Changing a nanobody residue by residue against the UPF0235 protein E3J82_03340

The target is UPF0235 protein E3J82_03340 from a Thorarchaeota archaeon, possibly just one domain of it. The site takes in its N-terminal stretch from Pro3 to Asp13, the strand and loop from Glu36 to Glu40, and the region from Met93 to Asn106, which is mostly helix.

Target sequence: MCPTYMSKMVVEDTADGVLLRVVVKPKSRTRTFIAEIGVESVNLNLRAPAREGKANAELLKRVAKLLKLSTADVVLVSGSKSRDKTLLIRGVMADRVLGALQAVKNNK

Starting binder, a 115-residue nanobody: EVQLVESGGGLVQAGESLRLSCAASGSTSSFSVAGWYRQPPGKQREGVAAIFLNDFTAYAESVKGRFAISKANAKNTVYLQMNSLRPEDTAVYYCKVLKQGNSYWGQGTQVTVSS

This is the structural model for those sequences.
Amino acid sequence: MCPTYMSKMVVEDTADGVLLRVVVKPKSRTRTFIAEIGVESVNLNLRAPAREGKANAELLKRVAKLLKLSTADVVLVSGSKSRDKTLLIRGVMADRVLGALQAVKNNK
Amino acid sequence: EVQLVESGGGLVQAGESLRLSCAASGSTSSFSVAGWYRQPPGKQREGVAAIFLNDFTAYAESVKGRFAISKANAKNTVYLQMNSLRPEDTAVYYCKVLKQGNSYWGQGTQVTVSS
């Protein structure tokens, strides 16, 4: 079993782009997308049900829209069947990802 | 290359305070993200606090209201003020920083809180 916790930071730059660690809550009734920006992950509310594929598709679309990127630039690299997911975001640096998350979290 | 040195750990009684410092050397750029992690005895390392651009902060639920993270960019230093310490806060504390797309870890400082 792969450990779910490896002393990770919410974002990390890599050669292929930025890793973004998220924890998702599917079938959420809240309209708030970003529930919390944490030390190791960002908590996200999704409207789609926990059925695999629907929540994942919503996740990728909303992250891409938040960053003003194509959905093709946001790739789910781990956690397809888990609430704990890691995304690879191409064509940006960690500072841009963090800045976009913070701006959305702070606005209503 | 950036090197991180943690300091300020020690043995204290429950209810007391400590202030940890994490000094970076080797780079003149400011941190993009800095954080404190801890490894309690026999457990995995866990996130404690992070400070982001524009001084936005995040905390583990277990430390909210008791710990405060801050930074002094002119000194390339990150701080963790730990108040109202409890025995369960006993751990080795590590800082981690993201700087110019690279991440760096300190070697850790021991904090022991006795009842």

Every structure and binding outcome here came from computer prediction, and none was measured. Residues are numbered sequentially along each chain, without an antibody numbering scheme. Each design was made from the best one so far, the incumbent, and compared with it.

1. Relative to the starting binder, G35Q was predicted to weaken the association greatly. The binder's Gly35, in CDR1, only grazed the target's Met9, and with glutamine there the complex could not be modelled reliably. A long polar side chain probably had no room where glycine had sat.

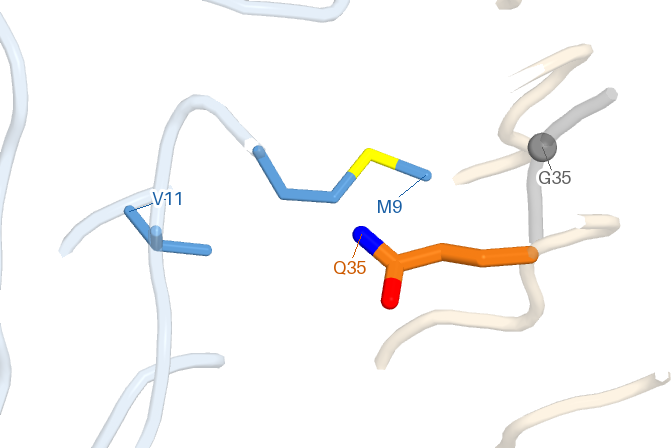
G35Q beside the target's Met9 and Val11, with the old side chain in gray, the new one in orange and target residues in blue. Only one of the repeated predictions is pictured each time, with dashes for its possible hydrogen bonds; the discussion ignores those that don't recur across predictions.

2. With K96D applied, predicted binding went down. The binder's Lys96, in CDR3, lay against the target's Met9 and formed a salt bridge with Glu12. Aspartate still touched Met9 and hydrogen-bonded to the target's Ser7, while the binder's Arg45 reached the target's Tyr5. The salt bridge was gone, though, and replacing it with an acid near Glu12 likely outweighed those gains.

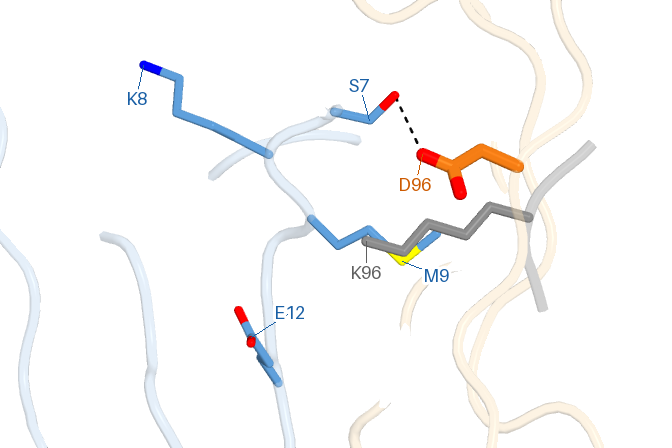
K96D with the target's Ser7, Lys8, Met9 and Glu12.

3. For G101K, the prediction was flat. The binder's Gly101, in CDR3, had only brushed the target's Asp13 and Met93. Lysine rested against Met93 but made no salt bridge to Asp13, and this contact at the rim apparently added little. The starting binder remained the incumbent.

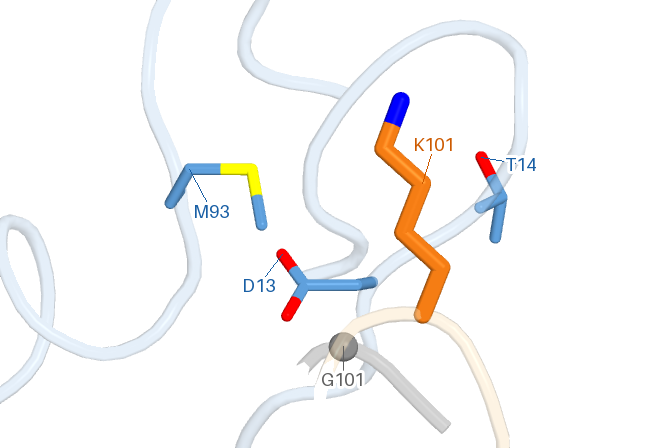
G101K near the target's Asp13, Thr14 and Met93.

4. When the binder took on A58D, the predicted result was a large loss of binding. Its Ala58, in CDR2, sat against the target's Gly38, and the aspartate version gave no dependable pose. Glycine lets a partner come right up to the backbone, which probably left little space or water for a charged group.

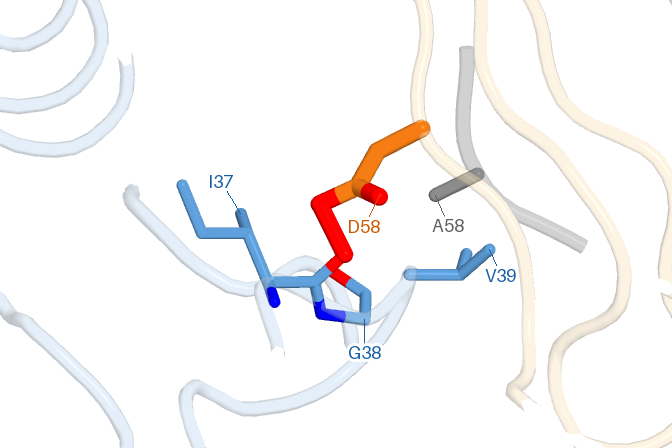
A58D facing the target's Ile37, Gly38 and Val39.

5. The complex bearing A58S was predicted to be far looser than the incumbent's. Serine adds only a hydroxyl to alanine, yet again no convincing arrangement emerged. Charge alone therefore could not explain both results here, and the spot against the target's Gly38 seemed to need something both small and nonpolar.

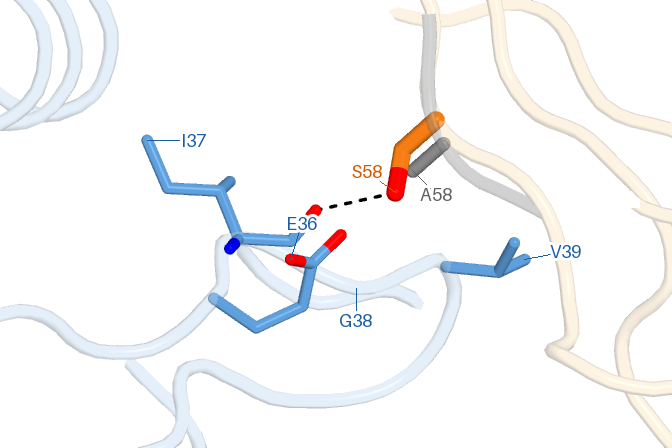
A58S alongside the target's Glu36, Ile37, Gly38 and Val39.

6. T57P strengthened the predicted association, and this design became the incumbent. Neither threonine nor proline at this CDR2 position kept a steady contact with the target, but the neighbors shifted. The binder's Leu53 reached the target's Leu98 and its Ala58 reached the target's Val39, while its Val33 lost touch with that leucine. Proline restricts the backbone, so it may have held CDR2 in a shape that suited the surface.

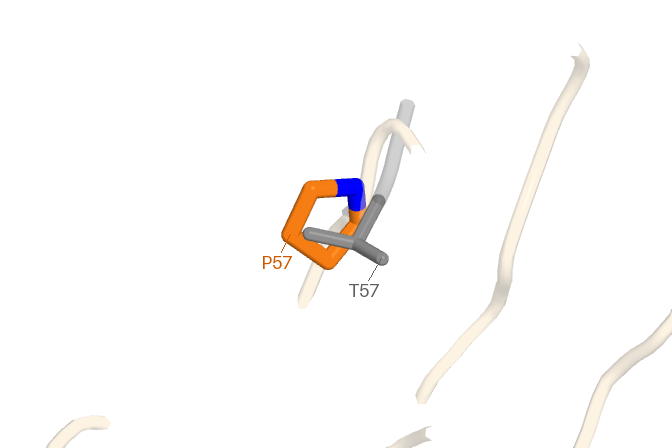
T57P, with no target residue close enough to be drawn.

7. Applying L53I sent predicted binding down, so the T57P design stayed. The binder's Leu53, in CDR2, leaned on the target helix at Leu98 and Gln102, with a backbone hydrogen bond to Gln102. Isoleucine lost all of that and only skimmed the target's Asp95. It branches closer to the backbone than leucine does, and that shape apparently fitted poorly among these neighbors.

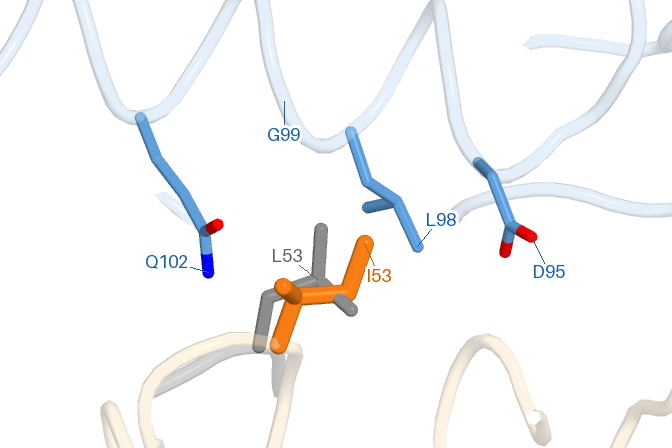
L53I by the target's Asp95, Leu98, Gly99 and Gln102.

8. For F52M, predicted binding was up, making T57P/F52M the incumbent. The binder's Phe52, in CDR2, had covered a hydrophobic patch formed by the target's Val10, Ile37 and Leu98, whereas methionine kept only Ile37. Elsewhere, the binder's Val33 regained the target's Leu98, its Leu53 met the target's Asp95, and framework Gln44 met the target's Met6. A slimmer, more flexible side chain may have let the surrounding residues settle closer.

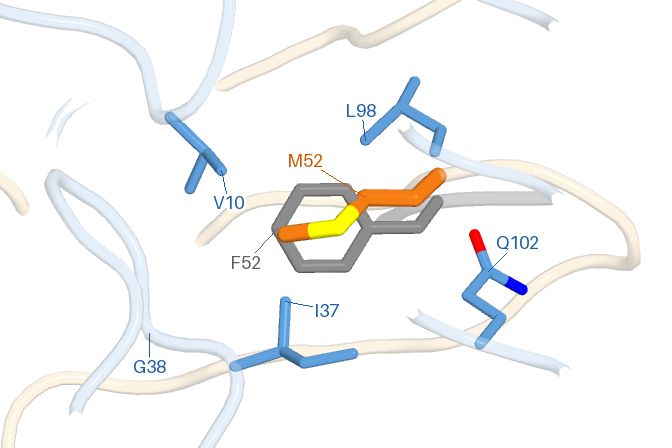
F52M among the target's Val10, Ile37, Gly38, Leu98 and Gln102.

9. With S32Q, the result was a predicted loss of binding. The binder's Ser32, in CDR1, hydrogen-bonded to the target's Asp95. Glutamine kept that bond and pressed against the aspartate as well, but the binder's Val33 and Gln44 came away from the target's Leu98 and Met6, respectively. The extra length may have propped the surfaces apart.

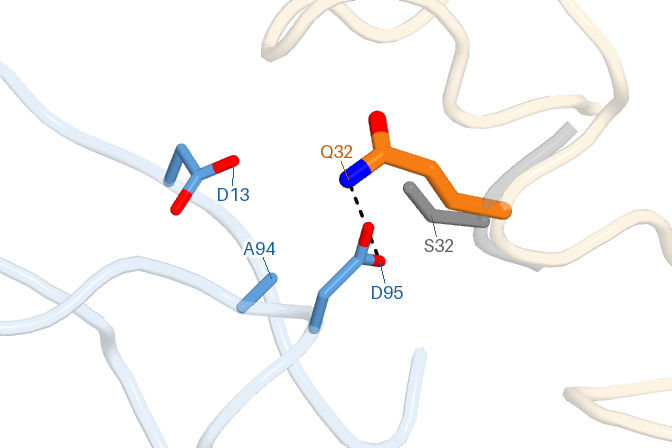
S32Q near the target's Asp13, Ala94 and Asp95.

10. The complex with F56M was expected to be looser than the incumbent's. The binder's Phe56, in CDR2, lay across the target's Ile37 and Gln102, and methionine touched the same residues. Contact with the target's Leu98 passed from the binder's Val33 to its Met52. The contacts did not clearly explain the drop, though a flat, rigid ring may cover this surface better than a flexible chain.

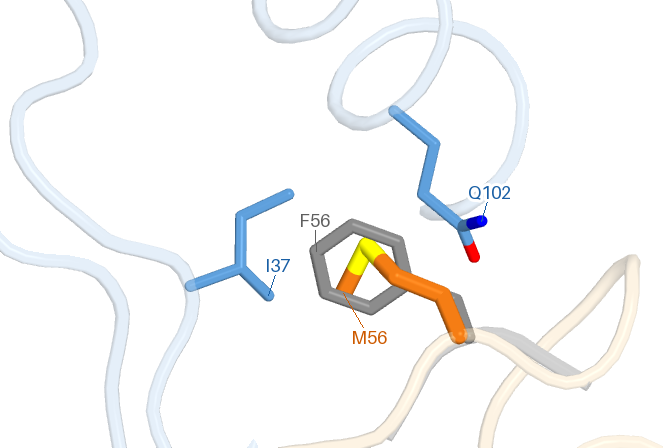
F56M with the target's Ile37 and Gln102.

11. G101S left the predicted association about the same and was not kept. Serine settled against the target's Asp13, which glycine had hardly reached, and the binder's Leu98 picked up the target's Met9. Meanwhile, framework Gln44 and Trp105 lost the target's Met6 and Ser7. As with lysine, a new contact from this part of CDR3 brought no net benefit.

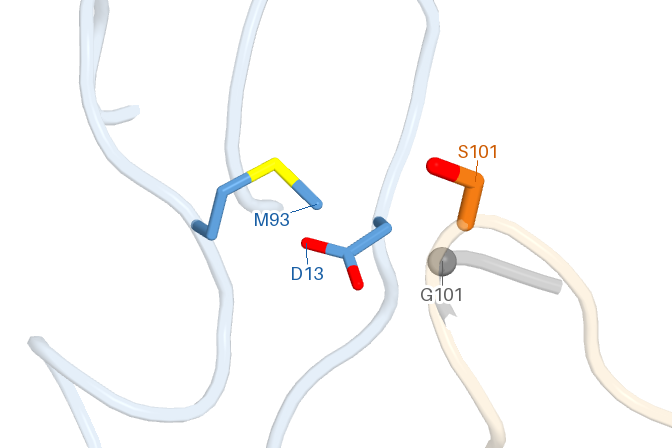
G101S next to the target's Asp13 and Met93.

12. When L98K was applied, predicted binding fell steeply. The binder's own Leu98, in CDR3, had rested on the target's Val11. Lysine instead made salt bridges with the target's Asp13 and Asp95, but the binder's Lys96 lost its bridge to Glu12, and Met52 again replaced Val33 against the target's Leu98. Exposed ion pairs often gain little in water, and these probably could not repay the lost hydrophobic contact and the original bridge.

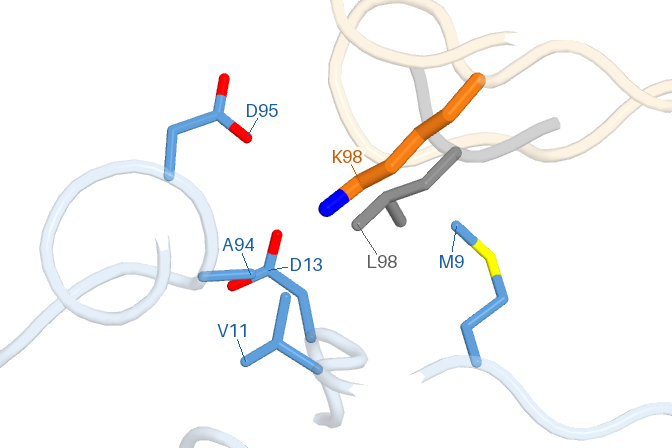
L98K with the target's Met9, Val11, Asp13, Ala94 and Asp95.

13. The prediction for F56N was sharply down. Asparagine lost the target's Ile37 and hardly reached Gln102, both of which phenylalanine had covered. The binder's Tyr37 gained the target's Met9, but its Val33 lost the target's Leu98. Since this was a larger drop than with methionine, the position seemed to need hydrophobic bulk, preferably a ring.

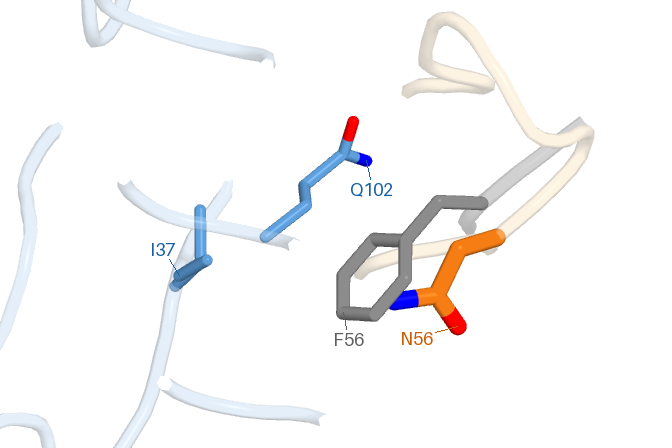
F56N opposite the target's Ile37 and Gln102.

14. Giving the binder A34P produced a large predicted loss of binding. Its Ala34, in CDR1, had no lasting contact with the target, yet the proline version could not be placed with confidence. Proline lacks the backbone NH used in strand pairing, so it may have distorted the support for the neighboring Val33.

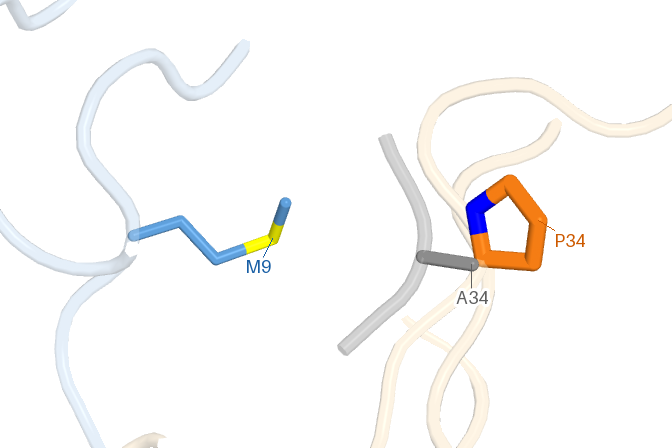
A34P near the target's Met9.

15. The complex carrying S32N was modelled as looser than the incumbent's. Like glutamine, asparagine preserved the hydrogen bond to the target's Asp95 and added contact with it. The binder's Met52 gained the target's Leu98, but its Leu53 lost Asp95. Both amides fared worse than serine, which suggested that this bond was best made by a small side chain.

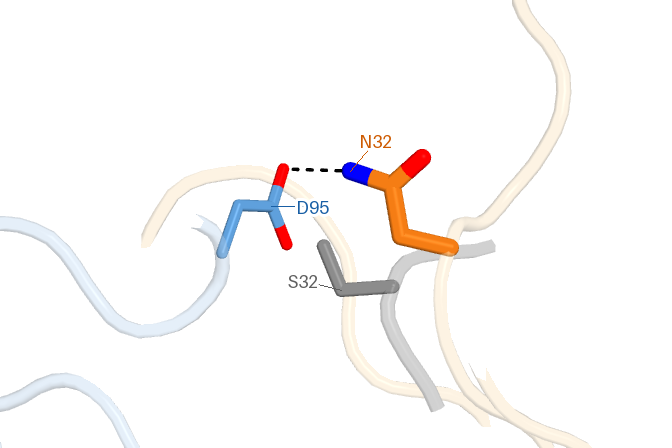
S32N facing the target's Asp95.

16. V33L weakened the predicted association. The binder's Val33, in CDR1, touched the target's Met9 and Leu98, and leucine did too. The only contact lost was between the binder's Leu53 and the target's Asp95. That was a thin explanation, though leucine's different branching may have nudged the adjacent CDR2.

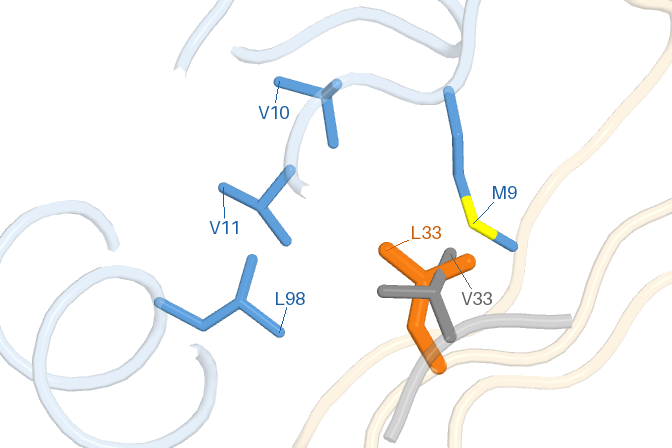
V33L amid the target's Met9, Val10, Val11 and Leu98.

17. With L98W in the binder, predicted binding went down. Tryptophan left the target's Val11 and spread over Met9, Asp13, Ala94 and Asp95. The binder's Lys96 lost its salt bridge to Glu12, its Leu53 lost Asp95, and its Met52 took over from Val33 at the target's Leu98. As with lysine, reaching toward the target's aspartates seemed to cost more useful interactions.

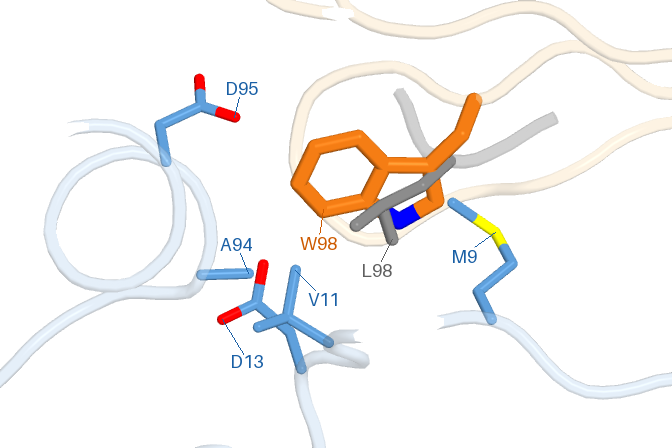
L98W with the target's Met9, Val11, Asp13, Ala94 and Asp95.

18. For L53I, now made on T57P/F52M, predicted binding was up, and this design became the incumbent. Isoleucine kept leucine's contacts with the target's Asp95 and Leu98 and the backbone hydrogen bond to Gln102. The binder's Asn54 added a hydrogen bond to Gln102, its Met52 reached the target's Val10, and its Tyr37 reached Glu40, although its Val33 lost the target's Leu98. The only difference from design 7 was methionine at position 52, which probably gave the branched side chain room that phenylalanine had denied it.

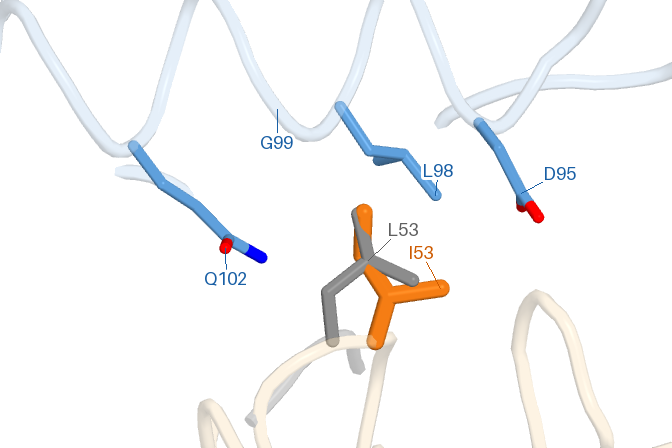
L53I by the target's Asp95, Leu98, Gly99 and Gln102.

19. With V33I, the predicted result was essentially no change in binding, and the incumbent stayed. Isoleucine touched the target's Met9 just as valine had. The binder's Gly47 gained a backbone hydrogen bond to the target's Glu40, while its Met52 and Leu98 lost the target's Val10 and Met9, respectively. Isoleucine shares valine's branching, which may be why it was tolerated when leucine, on an earlier incumbent, was not.

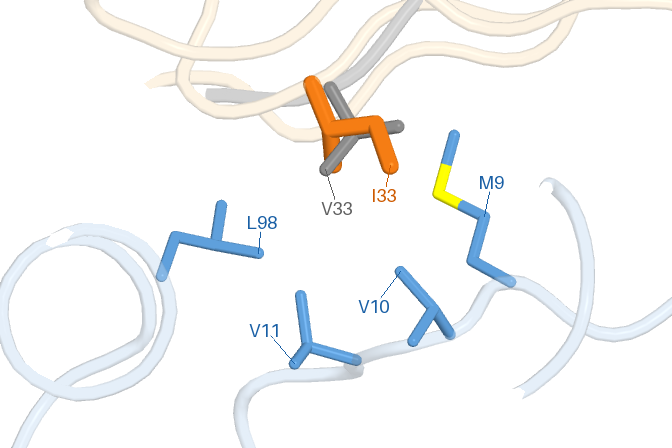
V33I amid the target's Met9, Val10, Val11 and Leu98.

The best design overall was number 18, carrying F52M/L53I/T57P, all in CDR2. It was predicted to bind far better than the starting nanobody, with a confidently modelled interface.

Final binder: EVQLVESGGGLVQAGESLRLSCAASGSTSSFSVAGWYRQPPGKQREGVAAIMINDFPAYAESVKGRFAISKANAKNTVYLQMNSLRPEDTAVYYCKVLKQGNSYWGQGTQVTVSS

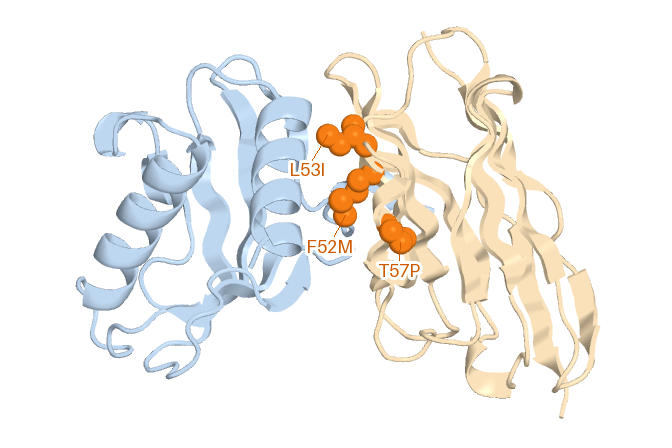
The whole final complex, with the target in pale blue, the binder in pale orange and the side chains that differ from the start as orange spheres.

The predictions favored a binder that covered the target's hydrophobic Val10, Ile37 and Leu98 with well-fitted CDR2 side chains. That meant flexible methionine at 52, isoleucine at 53 only alongside that methionine, and an aromatic ring at 56. Proline at 57 helped without touching the target, and the small, nonpolar Ala58 suited the target's Gly38 and Val39. Against the target's Met9, the binder did best with valine or isoleucine at 33 and leucine at 98.

The favored polar contacts ran from the binder's small Ser32 to the target's Asp95, and from its positively charged Lys96 to Glu12. Binder Asn54 and the Ile53 backbone also bonded to the target's Gln102. In the framework, Tyr37, Arg45 and Trp105 held the target's N-terminal stretch and Lys64 paired with Glu36, though none of these was varied.

Changes to avoid, by these predictions, were polar side chains at binder positions 56 and 58, glutamine at 35, proline at 34, amides at 32, an acid at 96, and lysine or tryptophan at 98. Position 101 made little difference. Extra contacts were not enough in themselves when they displaced ones the binder already had.